User: An arginine flanked by acidic residues sits in the middle of a mostly helical site on my target, large ribosomal subunit protein uL29 from Methylococcus capsulatus. My binder is an antibody Fv.

Target: MMKASELRAKQVEELKSTLMDLHREAFSLRMQKATGQLSHFHRIRAVRRDIARVNMVLAEKGGKV

Starting heavy and light chains: VH: QVQLVQSGAEVKKPGSSVKVSCKASGGSLKYSAISWVRQAPGQGLEWMGWIRIFTRITNYAQKFQGRVIITADESSNTAYMELNSLKSEDTAVYYCAKHFYIFDSSGGQGYGTVFYIWGQGTMVTVSS VL: DIVLTQTPLSLPVSLGDQASISCRSSQSLVDSNGNNLLHWYLQKPGQSPKLLIYKASNRYSGVPDRFSGSGSGTDFTLKISRVEAEDLGVYFCSQTTQSPPYTFGAGTKLELK

Structure prediction before any mutation:
């Protein structure tokens, strides 16, 4: 899980890049799930939680997603 | 800020293999992509491939397909590049580099990639 | 593969000069959203490359404003308005359009006369 303190040290552009990485990983996990790799189920929730955390920090900095 | 620290220089004989490590400090590589780029002495830069750390999805340059294996260990925050069947022309400095994805306001297509954090490089010398 | 041709390969300067480096691509580097996916790196002697400019004209964090990038499509330019000693080294253009392989120009060595 990504720490809020680590995220707050990033500039807005870097946070947006991190958010894009998280969305790409979420898509990849959905594809892995569709091919029967059930061991990755908890990773989908972890990614969603980290997406929410990045969006929270972006909102604190006045950034929009 | 994330820093990438690579394993030390190696001297190898033709036909052997080398495995270079790239460990991150100051932040997680978990959701990142890492590229490997090499530079022969006095020459330019050559992209070898990338890995997404969390899902371990890889993409290799066709020139290296079949000889390069890029892996990652999320728990140790480390990416690896293994190059097999070494030849003298593989003598180079090998860099790992973290991707930065460019998000645009149109919401989707044509995201660019830049290499914004680089490891210090690992010299691999292949000689008989 | 997309070929990037840099000119000149060597650029001797005096400190305080303006420097200009060209990168020409064998194919358009414009994505479907109009972004030019051409980037510039500086490699100082004995160091790894460092990002200077991304998407043709955007300075990366901490890069001085004496560096500017311009161009679109296939023709791109990096300018340094007043060369300082820390600017010496090899400049590479790079493209990261749609599909790998990602490629680099051969480099331009900025060096003192």
């Amino acid at each position: 899980m990504m720490k809020a303190s680590e995220l707050r040290a990033k500039q807005v552009e870097e946070l947006k890049s991190t958010l894009m990485d998280l969305h790409r990983e979420a898509f990849s996990l959905r594809m892995q799930k569709a091919t029967g790799q059930l061991s990755h189920f908890h990773r989908i929730r972890a990614v969603r939680r980290d997406i929410a955390r990045v969006n929270m920090v972006l909102a604190e900095k006045g950034g929009k997603v | 800020q994330v820093q990438l620290v690579q394993s030390g220089a190696e001297v190898k004989k033709p036909g052997s293999s080398v495995k270079v490590s790239c460990k991150a400090s100051g932040g997680s590589l978990k959701y990142s992509a890492i590229s490997w780029v090499r530079q022969a002495p006095g020459q330019g830069l050559e992209w070898m491939g990338w890995i997404r750390i969390f899902t371990r999805i890889t993409n290799y340059a066709q020139k290296f397909q079949g000889r390069v294996i890029i892996t990652a260990d999320e728990s140790s925050n480390t990416a690896y590049m293994e190059l097999n069947s070494l030849k003298s022309e593989d003598t180079a400095v090998y860099y790992c580099a973290k991707h930065f994805y460019i998000f645009d306001s149109s919401g989707g297509q044509g995201y660019g990639t830049v290499f914004y954090i680089w490891g210090q490089g690992t010299m691999v010398t292949v000689s008989s | 593969d997309i070929v990037l041709t840099q000119t000149p390969l060597s650029l001797p300067v005096s400190l305080g000069d303006q420097a200009s480096i060209s990168c020409r691509s064998s194919q358009s580097l414009v994505d479907s959203n109009g972004n030019n996916l051409l980037h510039w790196y500086l490699q100082k002697p004995g160091q790894s490359p460092k990002l200077l400019i991304y998407k043709a004209s955007n300075r990366y964090s901490g890069v001085p404003d004496r560096f500017s990038g311009s161009g679109s499509g296939t023709d791109f330019t990096l300018k340094i308005s007043r060369v300082e000693a820390e600017d010496l080294g090899v400049y590479f253009c790079s493209q990261t359009t749609q599909s790998p392989p990602y490629t680099f120009g051969a480099g331009t060595k900025l060096e003192l006369k």

How do they meet?

Advisor: That arginine is target Arg24, with residues numbered sequentially along each chain, not by an antibody scheme. Every structure here is a model, and every effect on binding is calculated rather than measured.

The modelled contacts come from the heavy chain. In CDR-H1, Tyr31 lies against target Met2, Leu22 and Val47 and hydrogen-bonds to Asp50. In CDR-H2, Arg52, Phe54 and Thr55 surround target Glu25. In CDR-H3, Phe100, Tyr101 and Tyr111 cover the target helix from Glu13 to Arg24. This design is our first reference.

User: What does heavy G108Y do?

Advisor: Computed binding stays about level, so the reference stands. Neither glycine nor tyrosine at this CDR-H3 position makes a lasting target contact.

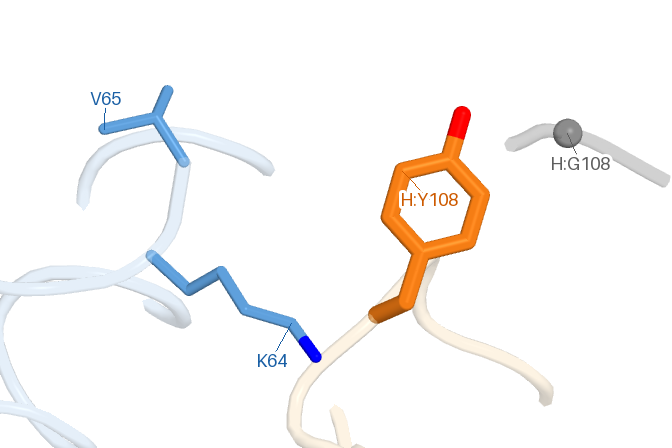
Heavy G108Y near target Lys64 and Val65, with the old binder laid onto the new pose; close-ups show the old side chain gray, the new one orange and target residues blue. The close-ups each come from a single predicted structure, whose polar contacts are dashed; some don't hold up in repeat predictions, and the text doesn't count them.

User: And heavy Y31S?

Advisor: It scores below the reference and is dropped. The candidate has no reliable pose, so its contacts are unknown. Serine is probably too small to replace the ring's packing on target Met2, Leu22 and Val47, or to reach Asp50.

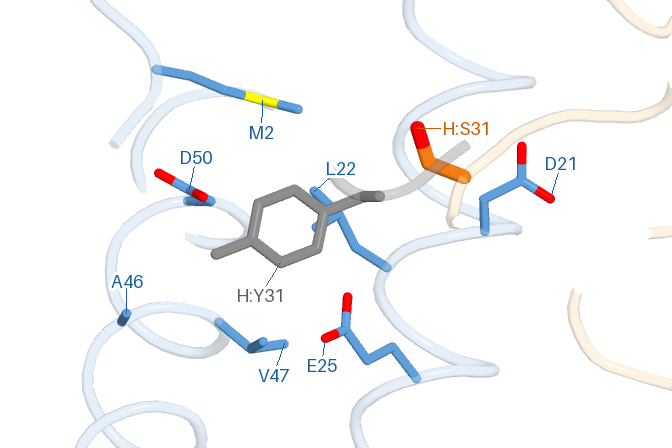
Heavy Y31S with target Met2, Leu22, Val47 and Asp50.

User: What about heavy Y116L?

Advisor: This substitution is predicted to boost binding greatly, and it becomes the reference. Tyr116, at the end of CDR-H3, only grazes target Glu14, and leucine has no stable contact. Elsewhere, heavy Arg52 gains a salt bridge and a hydrogen bond with target Asp21, and heavy Tyr111 bonds to Arg24, while heavy Ser28 loses its backbone bond to Glu6. The benefit may be indirect, through how the loops settle.

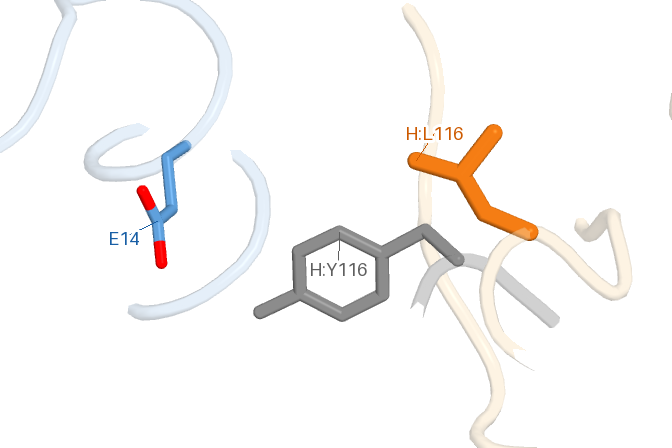
Heavy Y116L beside target Glu14.

User: How does heavy Y31F compare?

Advisor: Computed binding goes down sharply, so tyrosine stays. Phenylalanine still rests on target Leu22, Glu25 and Val47, but loses Met2 and Asp50, and nearby CDR-H2 contacts loosen. The missing hydroxyl, which bonds to Asp50, likely holds the ring in place.

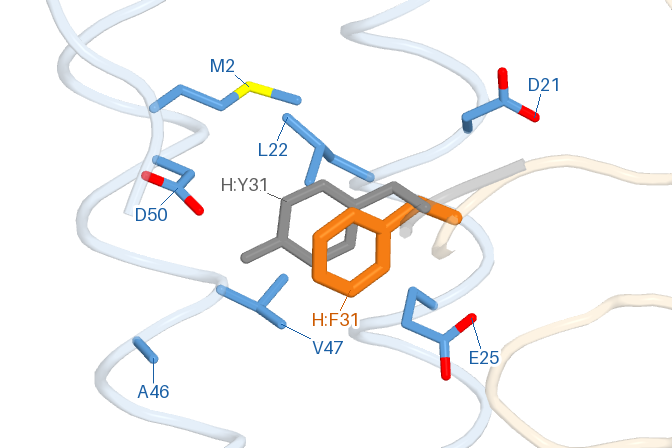
Heavy Y31F among target Met2, Leu22, Glu25, Val47 and Asp50.

User: What happens with heavy T55L?

Advisor: The calculation favors it, making it the new reference. Threonine hydrogen-bonds to target Glu25 and touches Leu29; leucine gives up the bond and packs against both. Heavy Arg52 shifts from target Asp21 to Ser28 and the Arg24 backbone, and heavy Tyr31 gains a backbone bond to Arg24. A larger nonpolar side chain plausibly suits Leu29 better.

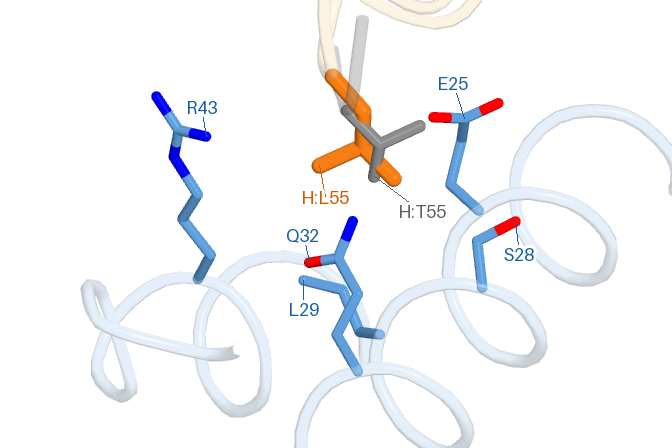
Heavy T55L with target Glu25, Ser28 and Leu29.

User: And heavy Q109D?

Advisor: The score hardly moves, and the substitution is not kept. Neither residue engages the target from this CDR-H3 position, so the added charge has no evident partner.

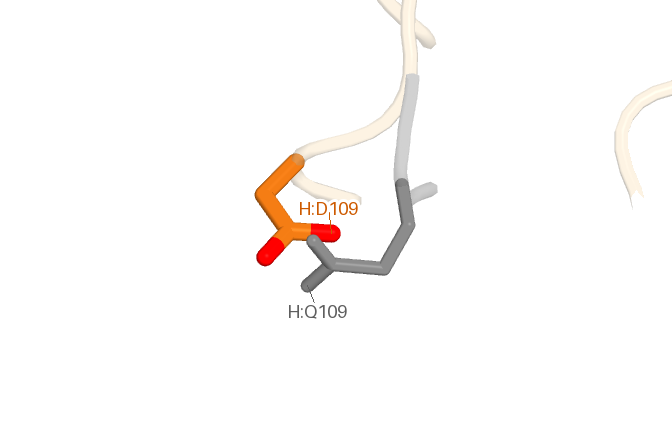
Heavy Q109D, with no target residue close enough to draw.

User: What about heavy R56G+Y111F+G112A together?

Advisor: The combination is superior by the score, and all three carry forward. Glycine removes a positive charge close to target Arg43, which may relieve repulsion. Phe111 lies on target Met20 as tyrosine does, and position 112 stays out of contact. Heavy Leu55 also lets go of target Glu25. No candidate separates these substitutions, so none can take the credit alone.

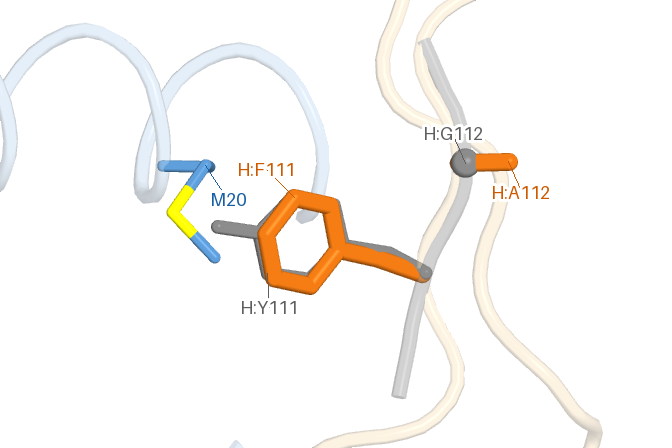
Heavy Y111F+G112A near target Met20.

User: How does heavy S28H fare?

Advisor: It scores about even with the reference, which is retained. Serine in CDR-H1 merely brushes target Glu6, whereas histidine hydrogen-bonds to it and leans on Met2. New contacts at this edge bring no clear predicted gain.

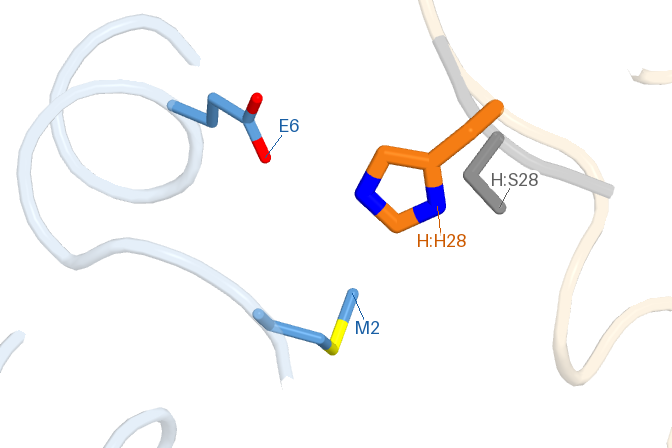
Heavy S28H with target Met2 and Glu6.

User: And next door, heavy G27H?

Advisor: Predicted binding is essentially unchanged, so glycine remains. Histidine trades a glancing contact with target Glu6 for packing against Lys10, apparently too peripheral to matter.

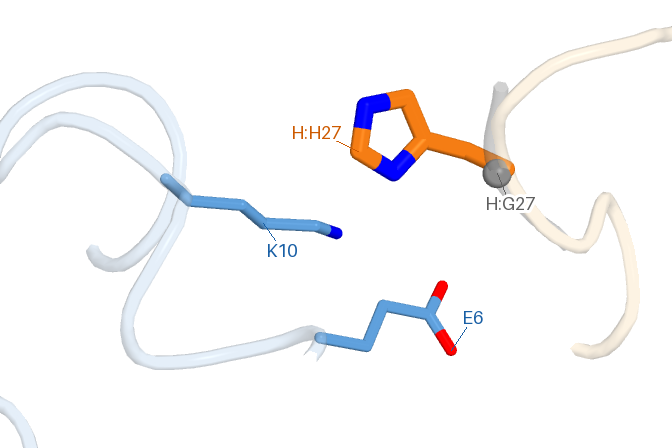
Heavy G27H near target Glu6 and Lys10.

User: What does heavy L55N do?

Advisor: It scores far below the reference and is set aside. Leucine packs on target Leu29, while the asparagine candidate yields no trustworthy pose. The order of leucine, then threonine with its methyl group, then asparagine suggests that this position needs nonpolar surface.

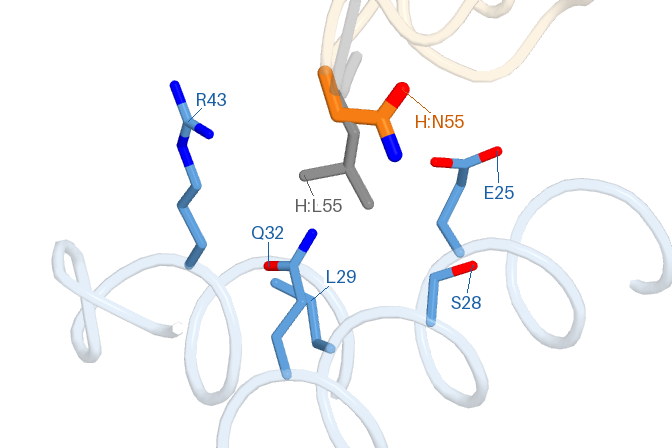
Heavy L55N laid onto the reference pose, near target Glu25, Ser28 and Leu29.

User: And heavy I57N?

Advisor: The calculation strongly disfavors it, so isoleucine stays. Ile57 only skims target Ser28, and asparagine makes no steady contact. However, heavy Arg52 loses its hydrogen bonds to target Ser28 and Arg24, and heavy Tyr31 loses its bond to Arg24, against which heavy Tyr101 now packs. Isoleucine may brace CDR-H2 so that Arg52 is properly aimed.

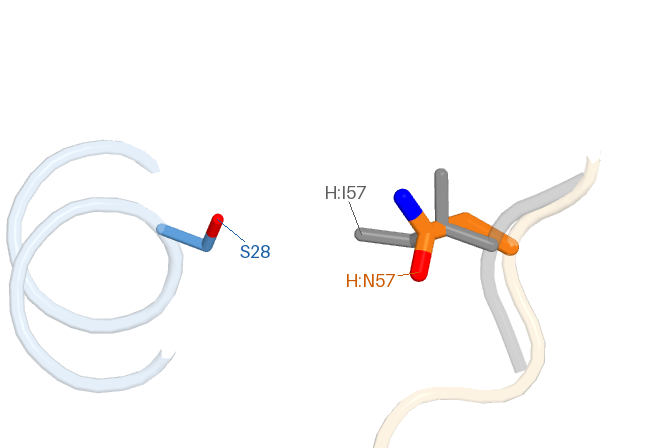
Heavy I57N beside target Ser28.

User: What about heavy R52K?

Advisor: Lysine is far inferior by the score and is not adopted. Arginine forms a salt bridge with target Glu25, bonds to Ser28 and the Arg24 backbone, and packs on Arg24. Lysine keeps only the unfavorable closeness to Arg24's positive charge, and heavy Tyr31 loses its bond there too. Charge alone seems insufficient: arginine's broad, flat guanidinium group can serve several partners at once.

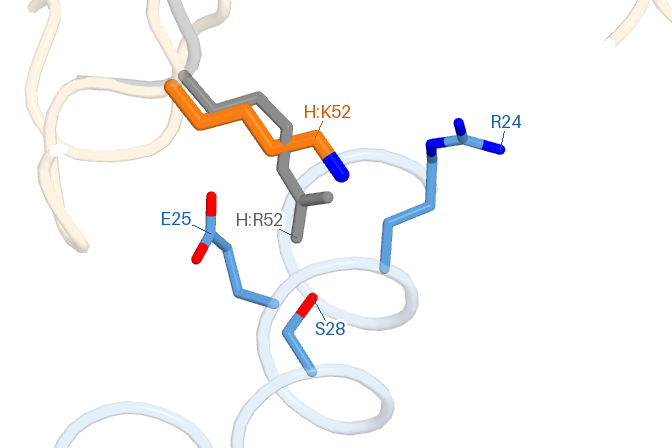
Heavy R52K with target Arg24, Glu25 and Ser28.

User: How about heavy Y101F?

Advisor: The calculation finds little difference, and the reference holds. Phenylalanine preserves the packing on target Ser17, Met20 and Asp21 and the backbone bond to Ser17, losing the hydrogen bond to Arg24. Unlike the hydroxyl of heavy Tyr31, this one looks dispensable.

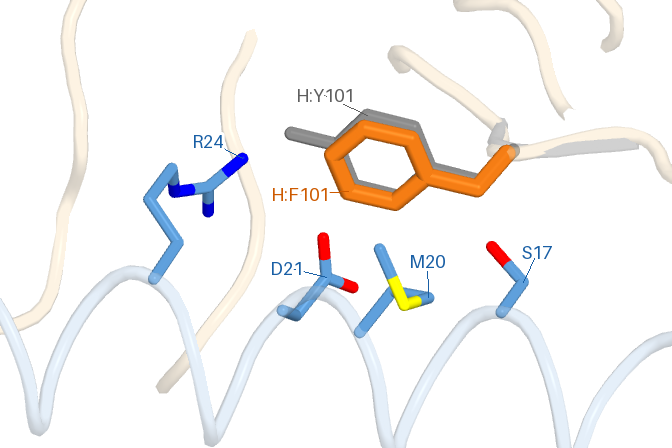
Heavy Y101F with target Ser17, Met20, Asp21 and Arg24.

User: And heavy F111L?

Advisor: The two score about alike, so phenylalanine is kept. Both rest against target Met20, whose flexible, nonpolar side chain appears to accept either an aromatic or an aliphatic partner.

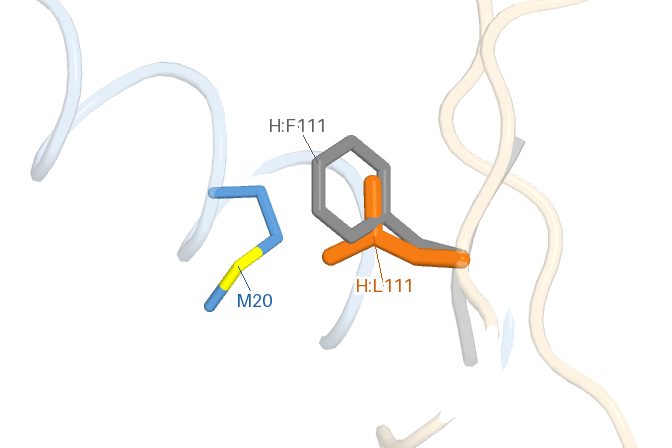
Heavy F111L against target Met20.

User: What comes of heavy F54H?

Advisor: It is predicted to diminish binding severely and is discarded. Phenylalanine packs on target Glu25, Arg43 and Val47. Histidine keeps the first two and adds a hydrogen bond to Glu25, but loses Val47, while heavy Tyr31 loses its bond to Arg24. The new bond probably cannot repay the lost hydrophobic packing.

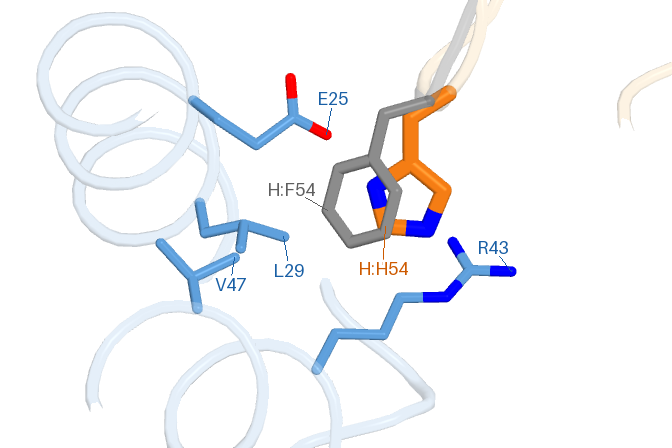
Heavy F54H with target Glu25, Arg43 and Val47.

User: Which design is best overall?

Advisor: The one carrying heavy T55L+R56G+Y111F+G112A+Y116L, with the light chain unchanged. It scores far above the start and has a confidently modelled interface, though whether it really binds is unknown.

Final sequences: VH: QVQLVQSGAEVKKPGSSVKVSCKASGGSLKYSAISWVRQAPGQGLEWMGWIRIFLGITNYAQKFQGRVIITADESSNTAYMELNSLKSEDTAVYYCAKHFYIFDSSGGQGFATVFLIWGQGTMVTVSS VL: DIVLTQTPLSLPVSLGDQASISCRSSQSLVDSNGNNLLHWYLQKPGQSPKLLIYKASNRYSGVPDRFSGSGSGTDFTLKISRVEAEDLGVYFCSQTTQSPPYTFGAGTKLELK

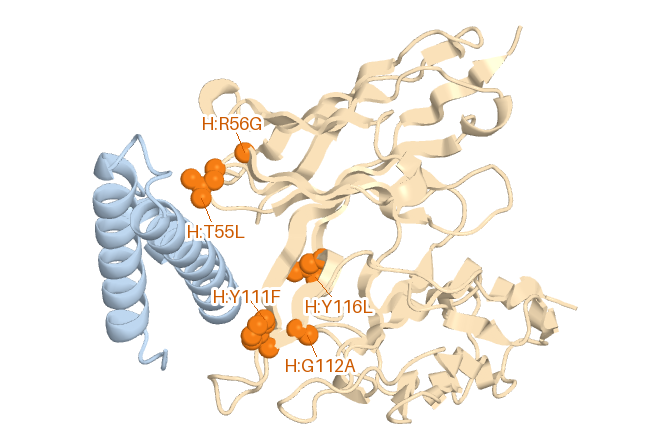
The whole final complex, with the target pale blue, the binder pale orange and side chains that differ from the start as orange spheres.

User: So what does this target want from a binder?

Advisor: The predictions favor a tyrosine at heavy 31, its ring on target Met2 and Leu22 and its hydroxyl at Asp50, and an arginine at heavy 52 linking target Arg24, Glu25 and Ser28. Beside them, they favor hydrophobic residues: heavy Phe54 reaching target Val47, heavy Leu55 on Leu29, and heavy Ile57 as a likely support.

In CDR-H3, heavy Phe100, Tyr101, Phe103 and Phe111 cover the target helix from Glu13 to Asp21. This side is more forgiving where tested, accepting phenylalanine at 101 and leucine at 111. Leucine is preferred to tyrosine at heavy 116, despite lacking a direct contact.

The calculations argue against serine or phenylalanine at heavy 31, lysine at 52, histidine at 54, and asparagine at 55 or 57. A positive charge near target Arg43 may also be worth avoiding, though that effect is not isolated.